# A minibinder against a gamma-butyrobetaine hydroxylase-like domain, edit by edit

Our target was the gamma-butyrobetaine hydroxylase-like N-terminal domain-containing protein from Pseudomonadota.

Target sequence: MNSASIQPVAVTDQRASQLLRIEWADGVISELPHSLLRTHCKCAECVAAQRAGQAVVQGSAITGIEMVGEHALNFKFADGHERGIFPWAYLRELGVA

Starting binder: ANLRVAGRRAEDLSVENRLNDELIMALFAGDNRRAARTARRIRRRAIRRRDYRFADYAWQVGKIFRDEIRDPALIAEFAELERLLLLYARQ

The predicted pose of the binder on its target:
């Protein structure tokens, strides 16, 4: 994991297309669907639901974005989910796939 | 809508946010000793403040990096965070 070079310079939420656009300091651009972000939440609630065999989350639109410190984002989703933390490295990893 | 990434001075962050940042940075750097110390500080603070969200954030960071964590002391600290989350969920 290339931790020292992964810093965002701009984050744009393109609500009409439901894409989160991140420009990284090394010039890479990530365009992350809101649904991808929702389905990849690793909070305790999401992990518990997965362990219980509950239906696969289909995704949801982002309704709010907050910074957590200097190295992560938290998203609020239209389905009411708001407990996820997404460090920059995780966001970068999701965009590479 | 645009969210601009604005630099924040470290002294302007809450203790919880500074500890979360430190944990993320230590795991990124592969600094297992620093990561384990930071995870322990987070756990102890979450207990004092009864702060389930703070504990959950730290635990999530460990889940994100799980495949890269092989240090036994660090694994044990993340197991303690998980145990704490189960305890708080019962309250």
């Amino acid at each position: 994991m290339n931790s020292a070079s992964i810093q965002p310079v701009a984050v744009t939420d393109q609500r009409a297309s439901q894409l989160l656009r991140i420009e990284w300091a090394d010039g890479v651009i990530s365009e992350l669907p809101h649904s991808l972000l929702r389905t990849h939440c690793k909070c305790a609630e999401c992990v518990a639901a997965q362990r219980a065999g509950q239906a696969v989350v289909q995704g949801s639109a982002i309704t709010g974005i907050e910074m957590v410190g200097e190295h992560a984002l938290n998203f609020k989703f239209a389905d009411g989910h708001e407990r996820g933390i997404f460090p920059w490295a995780y966001l970068r990893e999701l965009g590479v796939a | 809508a645009n969210l601009r990434v604005a630099g924040r001075r470290a002294e302007d962050l809450s203790v919880e946010n500074r500890l979360n940042d430190e944990l993320i940075m230590a795991l990124f750097a592969g600094d297992n000793r620093r990561a384990a110390r930071t995870a322990r500080r987070i756990r102890r603070r979450a207990i004092r403040r009864r702060d389930y969200r703070f504990a959950d954030y730290a635990w999530q960071v460990g889940k994100i990096f799980r495949d890269e964590i092989r240090d036994p002391a660090l694994i044990a600290e993340f197991a303690e965070l998980e145990r704490l989350l189960l305890l708080y969920a019962r309250q």

Every structure and binding effect here came from computation, not measurement.

## Step 1: p.Tyr52Ser

So here was the deal with p.Tyr52Ser: it was predicted to bind the target better. On the binder's third helix, Tyr52 had made no lasting contact. Serine hydrogen-bonded to target Arg83, including through the backbone, and nearby binder Asp56 gained a salt bridge to that arginine. The smaller side chain probably let Arg83 settle against the helix. This variant became the baseline, the design to beat.

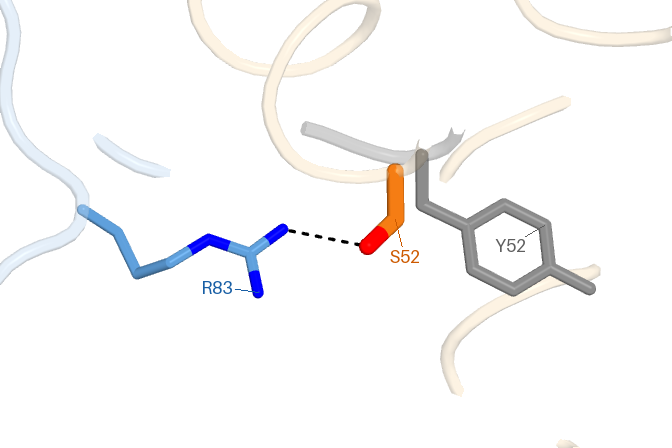
Here is p.Tyr52Ser beside target Arg83, with the old side chain gray, the new one orange and the target blue. Only one of the repeated predictions is pictured each time, with dashes for its possible hydrogen bonds; a bond that most other predictions lack is treated as absent in the text.

## Step 2: p.Asn17Glu/p.Asn20Ile/p.Trp59Phe

The computed verdict on p.Asn17Glu/p.Asn20Ile/p.Trp59Phe was improved binding. On the binder's first helix, Glu17 gave up packing against target Val68 but hydrogen-bonded to the backbone of target Gly69, while position 20 stayed peripheral. On its third helix, Phe59 kept the tryptophan's contacts with target Ala44 and Val47 and added Cys43. The new bond or the smaller ring may have helped, but neither was tested alone. All three edits joined the baseline.

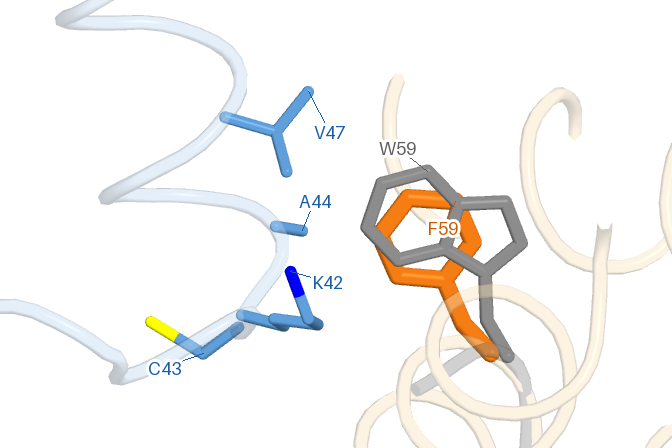
The p.Trp59Phe edit appears with target Lys42, Cys43, Ala44 and Val47.

## Step 3: p.Arg4Thr

When the binder took on p.Arg4Thr, the predicted result was essentially no change in binding. Arg4, on the binder's strand, had only grazed target Val9 through Thr12, and threonine likewise brushed Val11 and Thr12. Threonine generally suits strands, but there seemed little here to gain or lose. The baseline stood.

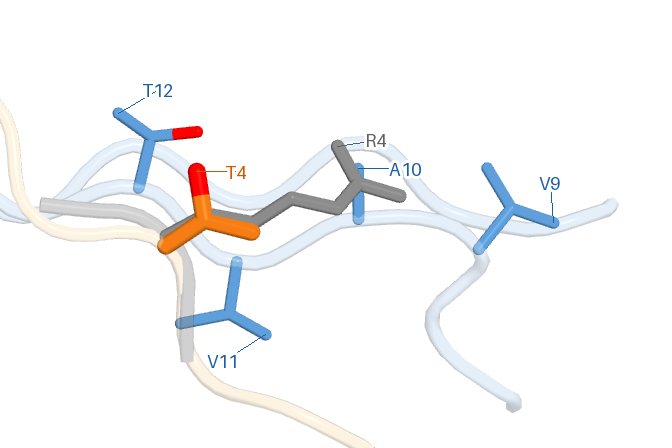
Target Val9 through Thr12 lie alongside p.Arg4Thr.

## Step 4: p.Arg4Asn/p.Tyr57Asp

The modelled affinity of p.Arg4Asn/p.Tyr57Asp, set against the baseline, came out far behind. Binder Tyr57, on the third helix, had rested on target Val68, Gly84 and Ile85; aspartate reached only Ile85. Binder Asn4 lost touch with the target, and the hydrogen bonds along its strand rearranged. Trading a ring for a charge beside nonpolar residues can be costly, but the loss could also have come from the strand or the combination. Neither edit was kept.

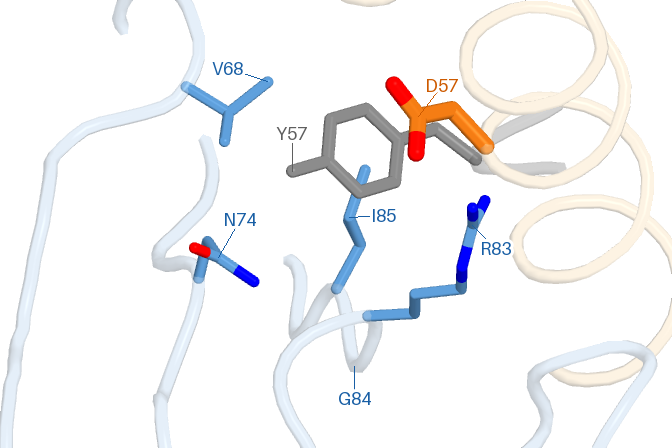
This is p.Tyr57Asp among target Val68, Asn74, Arg83, Gly84 and Ile85.

## Step 5: p.Ala1Gln/p.Lys63Glu

Introduced into the binder, p.Ala1Gln/p.Lys63Glu gave an improved predicted affinity. Lys63, on the binder's third helix, had held a positive charge near target Arg51, and glutamate turned that repulsion into a salt bridge. At the binder's tip, Gln1 leaned against target Arg15, where alanine had made a backbone hydrogen bond. The charge reversal was the more obvious explanation, though it was not isolated. Both edits entered the baseline.

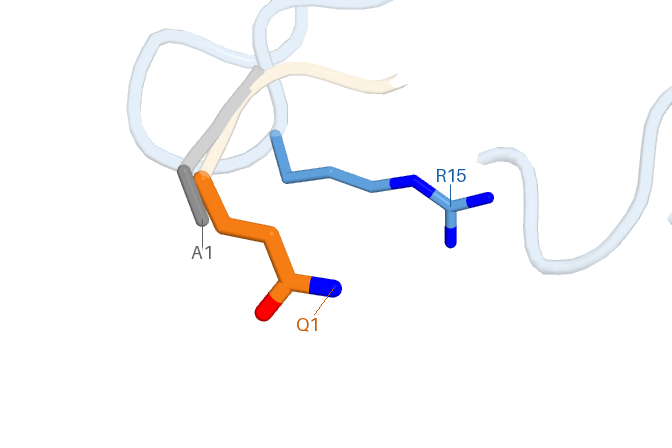
The p.Ala1Gln edit is shown with target Arg15.

## Step 6: p.Asn2Leu/p.Asp21Ala/p.Ser52Ala

Here was the story with p.Asn2Leu/p.Asp21Ala/p.Ser52Ala: it was predicted to bind far worse. Binder Asp21, on the first helix, had hydrogen-bonded to the backbone of target Glu70 and His71 and to the histidine's side chain. Alanine merely touched His71. Binder Ala52 gave up the bonds to target Arg83, and the leucine at position 2 lost target Gln14. Stripping polar partners from separate patches plausibly added up, and the baseline stayed.

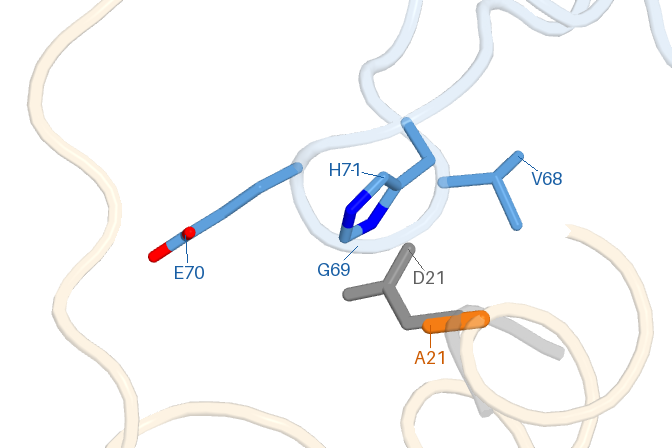
Here p.Asp21Ala faces target Val68 through His71.

## Step 7: p.Gln60Phe/p.Glu63Gly/p.Ile64Trp

The verdict on p.Gln60Phe/p.Glu63Gly/p.Ile64Trp was sharply reduced predicted binding. All three sat on the binder's third helix. Gln60 had hydrogen-bonded to the target backbone at Cys43, Arg83 and Ile85; phenylalanine touched a wider patch but could not make those bonds. Glycine erased the salt bridge to target Arg51, and tryptophan left target Lys42 and Pro87 for Glu93, keeping Tyr90. Crowding, lost charge pairing and a floppier helix could each have contributed. The edits were dropped.

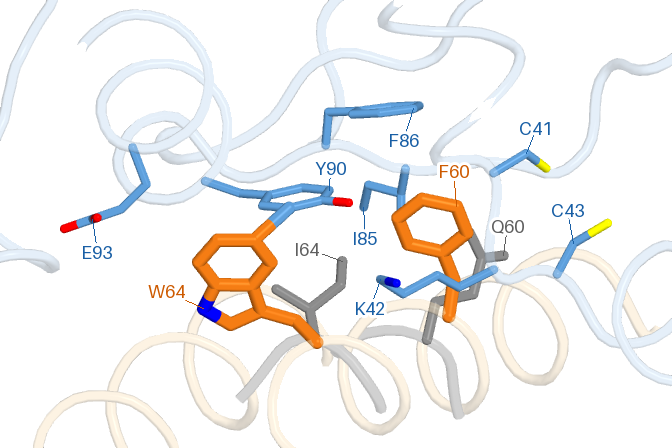
Both p.Gln60Phe and p.Ile64Trp appear with target Cys41 through Cys43, Ile85, Phe86, Tyr90 and Glu93.

## Step 8: p.Asp21Glu/p.Gln60Phe

Once the binder took on p.Asp21Glu/p.Gln60Phe, the computed result was a loss of binding. Binder Glu21 preserved the aspartate's contacts, although its neighbors Ile24 and Met25 came away from target His71. Binder Phe60 again replaced hydrogen bonds with broader packing. The ring may have been too bulky for a site lined with backbone, or the longer acid may have displaced its neighbors. The baseline held.

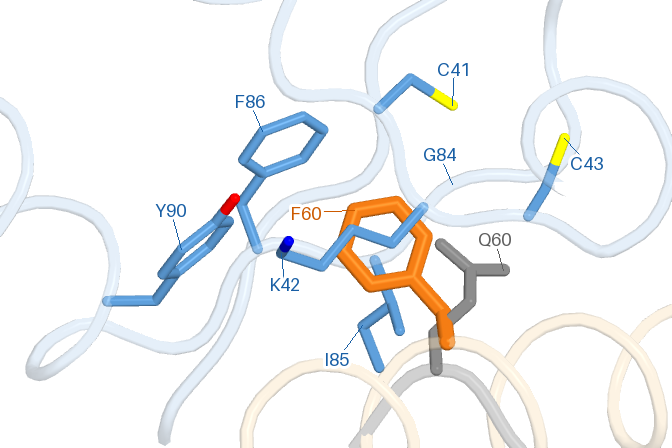
Target Cys41 through Cys43, Gly84 through Phe86, and Tyr90 surround p.Gln60Phe.

## Step 9: p.Leu3Met/p.Leu27Gly

Against the baseline, the predicted affinity of p.Leu3Met/p.Leu27Gly finished far behind. On the binder's strand, Met3 moved a backbone hydrogen bond from target Asp13 to Val11 and nestled against target Val11 and Ile65. Binder Leu27 had scarcely reached target Met1, so direct contacts explained little. Glycine may have destabilized the first helix, or the altered strand pairing may have hurt. Neither edit went forward.

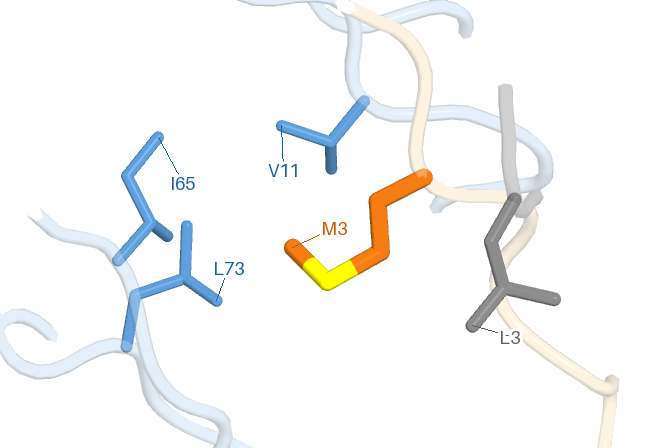
With the old binder laid onto the new pose, p.Leu3Met appears beside target Val11, Ile65 and Leu73.

## Step 10: p.Val5Phe

Placed in the binder, p.Val5Phe left the modelled affinity about the same. Val5, just past the binder's strand, had sat against target Val11, Ile65 and Met67. Phenylalanine extended that hydrophobic contact to target Leu73, but the backbone hydrogen bond to Val11 disappeared. Gain and loss perhaps cancelled, and the baseline kept valine.

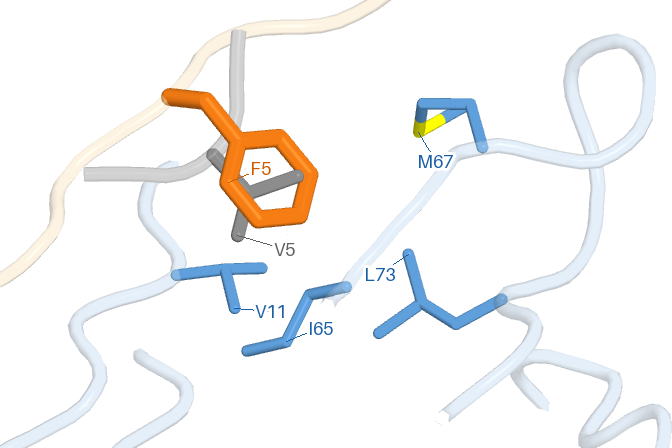
This view shows p.Val5Phe with target Val11, Ile65, Met67 and Leu73.

## Step 11: p.Glu17Tyr/p.Phe28Ser/p.Ile64Phe

So here was the deal with p.Glu17Tyr/p.Phe28Ser/p.Ile64Phe: it was expected to bind far worse. Tyrosine exchanged the hydrogen bond to target Gly69 for one to Glu66. Serine, on the binder's first helix, lost target Met1 and Ala89, while phenylalanine kept the isoleucine's partners and added target Ile85. The lost Gly69 bond or extra bulk at binder position 64 could have mattered, but no single edit could be blamed. All were discarded.

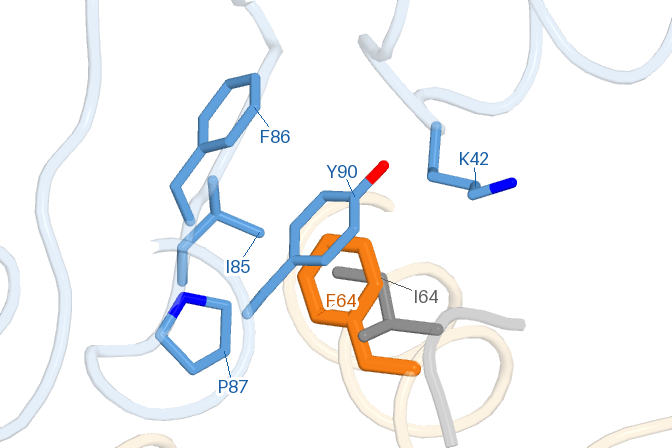
The p.Ile64Phe edit sits among target Lys42, Ile85, Phe86, Pro87 and Tyr90.

## Step 12: p.Met25Glu

For p.Met25Glu, the computed verdict was roughly unchanged binding. On the binder's first helix, glutamate stayed against target His71, as methionine had, and added a hydrogen bond to it. Meanwhile binder Asp21 lost its own bonds to that histidine. His71 apparently just switched partners, and the baseline remained.

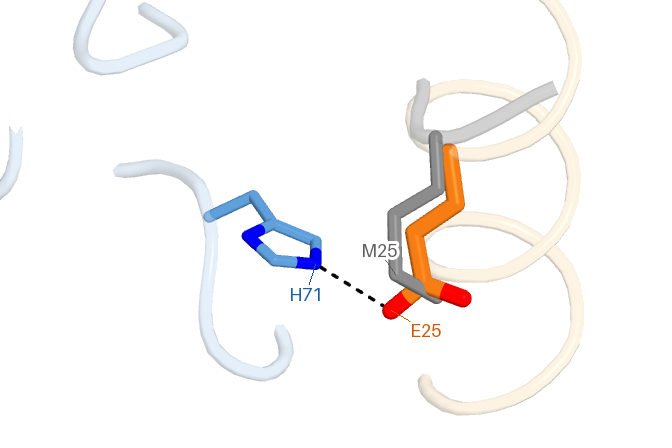
Here is p.Met25Glu next to target His71.

## Step 13: p.Phe28Thr

When the binder took on p.Phe28Thr, the result was no real change in predicted binding. The ring had spanned target Met1, Ala4 and Ala89, whereas threonine reached only Ala4. That packing seemed dispensable, which suggested that shrinking this residue had not been the main trouble in step 11. The baseline retained phenylalanine.

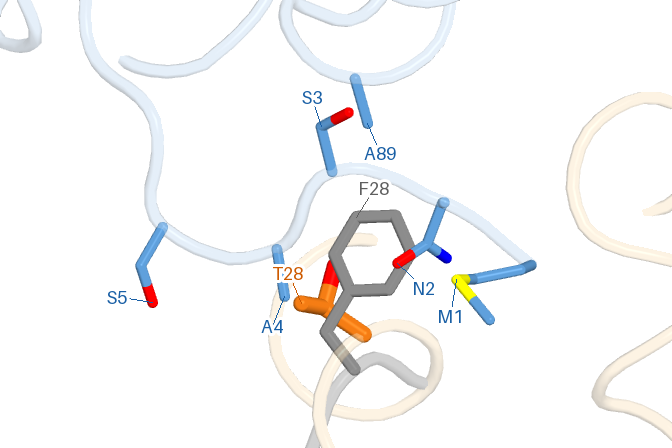
Target Met1 through Ser5 and Ala89 accompany p.Phe28Thr.

## Step 14: p.Asp21Arg

The computed affinity of p.Asp21Arg came out behind the baseline. You might have expected a positive charge to suit target Glu70, yet arginine formed no salt bridge. It lost the aspartate's hydrogen bonds and touched only target His71. This lone edit suggested that fitting a short acceptor against the target backbone around Glu70 mattered more than avoiding a like charge. Aspartate stayed.

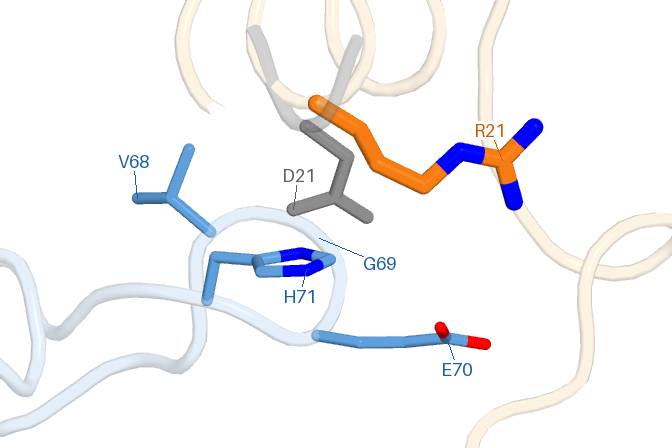
The p.Asp21Arg edit is drawn opposite target Val68 through His71.

## Step 15: p.Asp21Asn/p.Val61Tyr

Introduced together, p.Asp21Asn/p.Val61Tyr compromised the predicted affinity. Asparagine, despite its similar size, reduced the aspartate's network to a hydrogen bond with target Glu70. On the binder's third helix, Tyr61 pressed against target Pro87, which valine had only skimmed, and the whole binder shifted. Either the missing charge or the added bulk might have moved it. The baseline was left alone.

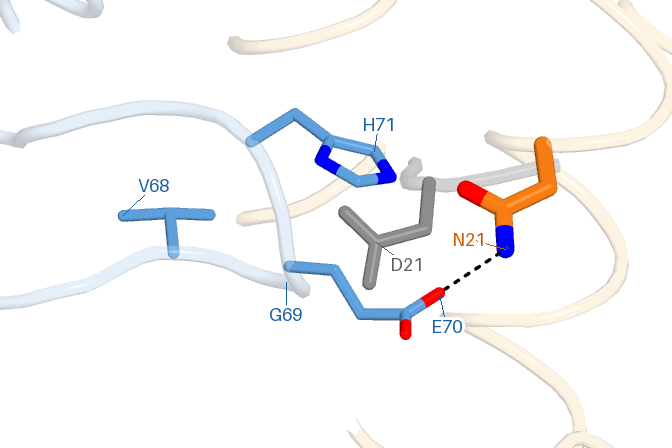
This close-up shows p.Asp21Asn with target Val68 through His71.

## Step 16: p.Ala10Ser/p.Tyr57Asp/p.Gln60Ser

Here was the story with p.Ala10Ser/p.Tyr57Asp/p.Gln60Ser: it was predicted to bind about the same. Binder loop position 10 still just brushed target Glu70. Aspartate kept only target Ile85, and binder Ser60 replaced the glutamine's network with a hydrogen bond to the backbone of target Lys42. Binder Arg53 gained a salt bridge to target Glu82, but the contacts did not really explain this tolerance. Evidently p.Tyr57Asp, also present in step 4, was not always damaging. The baseline stood.

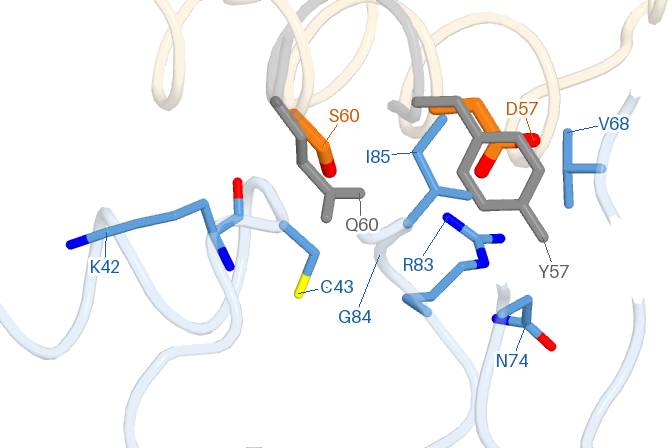
Both p.Gln60Ser and p.Tyr57Asp appear with target Lys42, Cys43, Val68, Asn74 and Arg83 through Ile85.

## Step 17: p.Tyr57Asn/p.Glu68Leu

The modelled verdict on p.Tyr57Asn/p.Glu68Leu was essentially unchanged binding. Asparagine held on to target Ile85 but lost Val68, Arg83 and the hydrogen bond to Asn74. Farther along the binder's third helix, Leu68 let go of target Met1. Once again, the tyrosine seemed less necessary than its contacts implied. Neither edit was adopted.

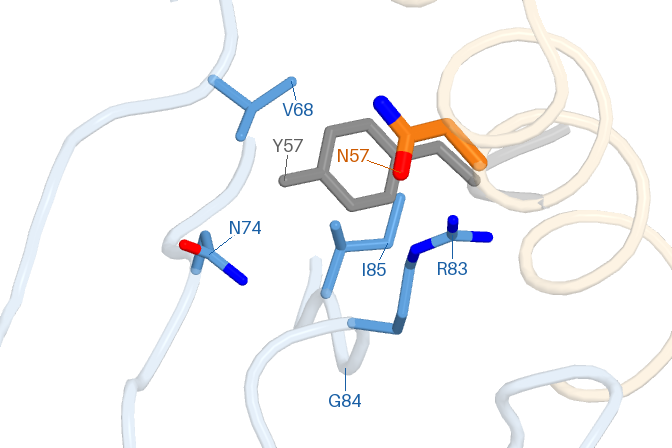
Target Val68, Asn74 and Arg83 through Ile85 frame p.Tyr57Asn.

## Step 18: p.Phe28Val/p.Arg66Lys

With p.Phe28Val/p.Arg66Lys in the binder, the expected result was no appreciable change in binding. Valine, like threonine earlier, touched only target Ala4. On the binder's third helix, Arg66 had sat near the like-charged target Arg51, while lysine made no persistent contact. Both positions were probably peripheral, and the baseline held.

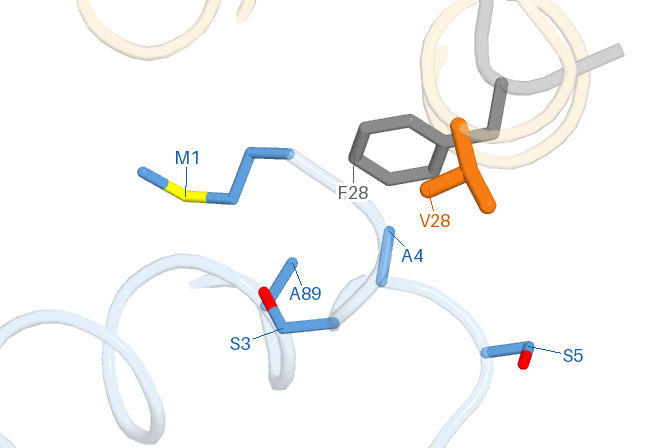
Here p.Phe28Val appears with target Met1, Ser3, Ala4, Ser5 and Ala89.

## What the target wanted

The best design was the step 5 baseline, p.Ala1Gln/p.Asn17Glu/p.Asn20Ile/p.Tyr52Ser/p.Trp59Phe/p.Lys63Glu, which was predicted to bind far better than the start, with a confidently modelled interface.

Final binder: QNLRVAGRRAEDLSVEERLIDELIMALFAGDNRRAARTARRIRRRAIRRRDSRFADYAFQVGEIFRDEIRDPALIAEFAELERLLLLYARQ

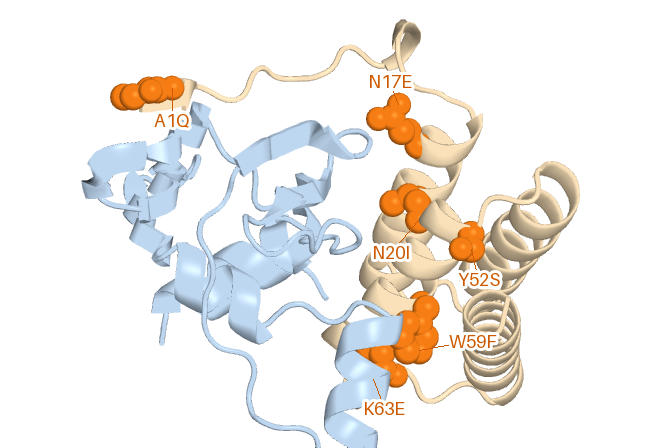
The whole complex shows the target in pale blue, the binder in pale orange and the side chains changed from the start as orange spheres.

So what did the predictions favor? The clearest preferences were for short polar side chains: binder Asp21 against target Gly69 through His71, and binder Ser52 beside target Arg83. Grouped edits also supported binder Glu63 opposite target Arg51, binder Glu17 at target Gly69, and binder Phe59 over target Ala44 and Val47. The binder's opening residues paired with the target's strand, with a hydrophobic side chain at position 5, while binder Gln60 and Ile64 covered the patch around target Lys42, Ile85 and Pro87.

Binder positions 25 and 28 were forgiving, and smaller polar residues at 57 and 60 were tolerated in some combinations. The predictions went against every variant that replaced Asp21, put an aromatic ring at 60, 61 or 64, or placed glycine in a helix at 27 or 63, although only p.Asp21Arg was tested alone. Overall, they favored compact side chains that met the target's exposed backbone and arginines over bulky ones that simply touched more of it.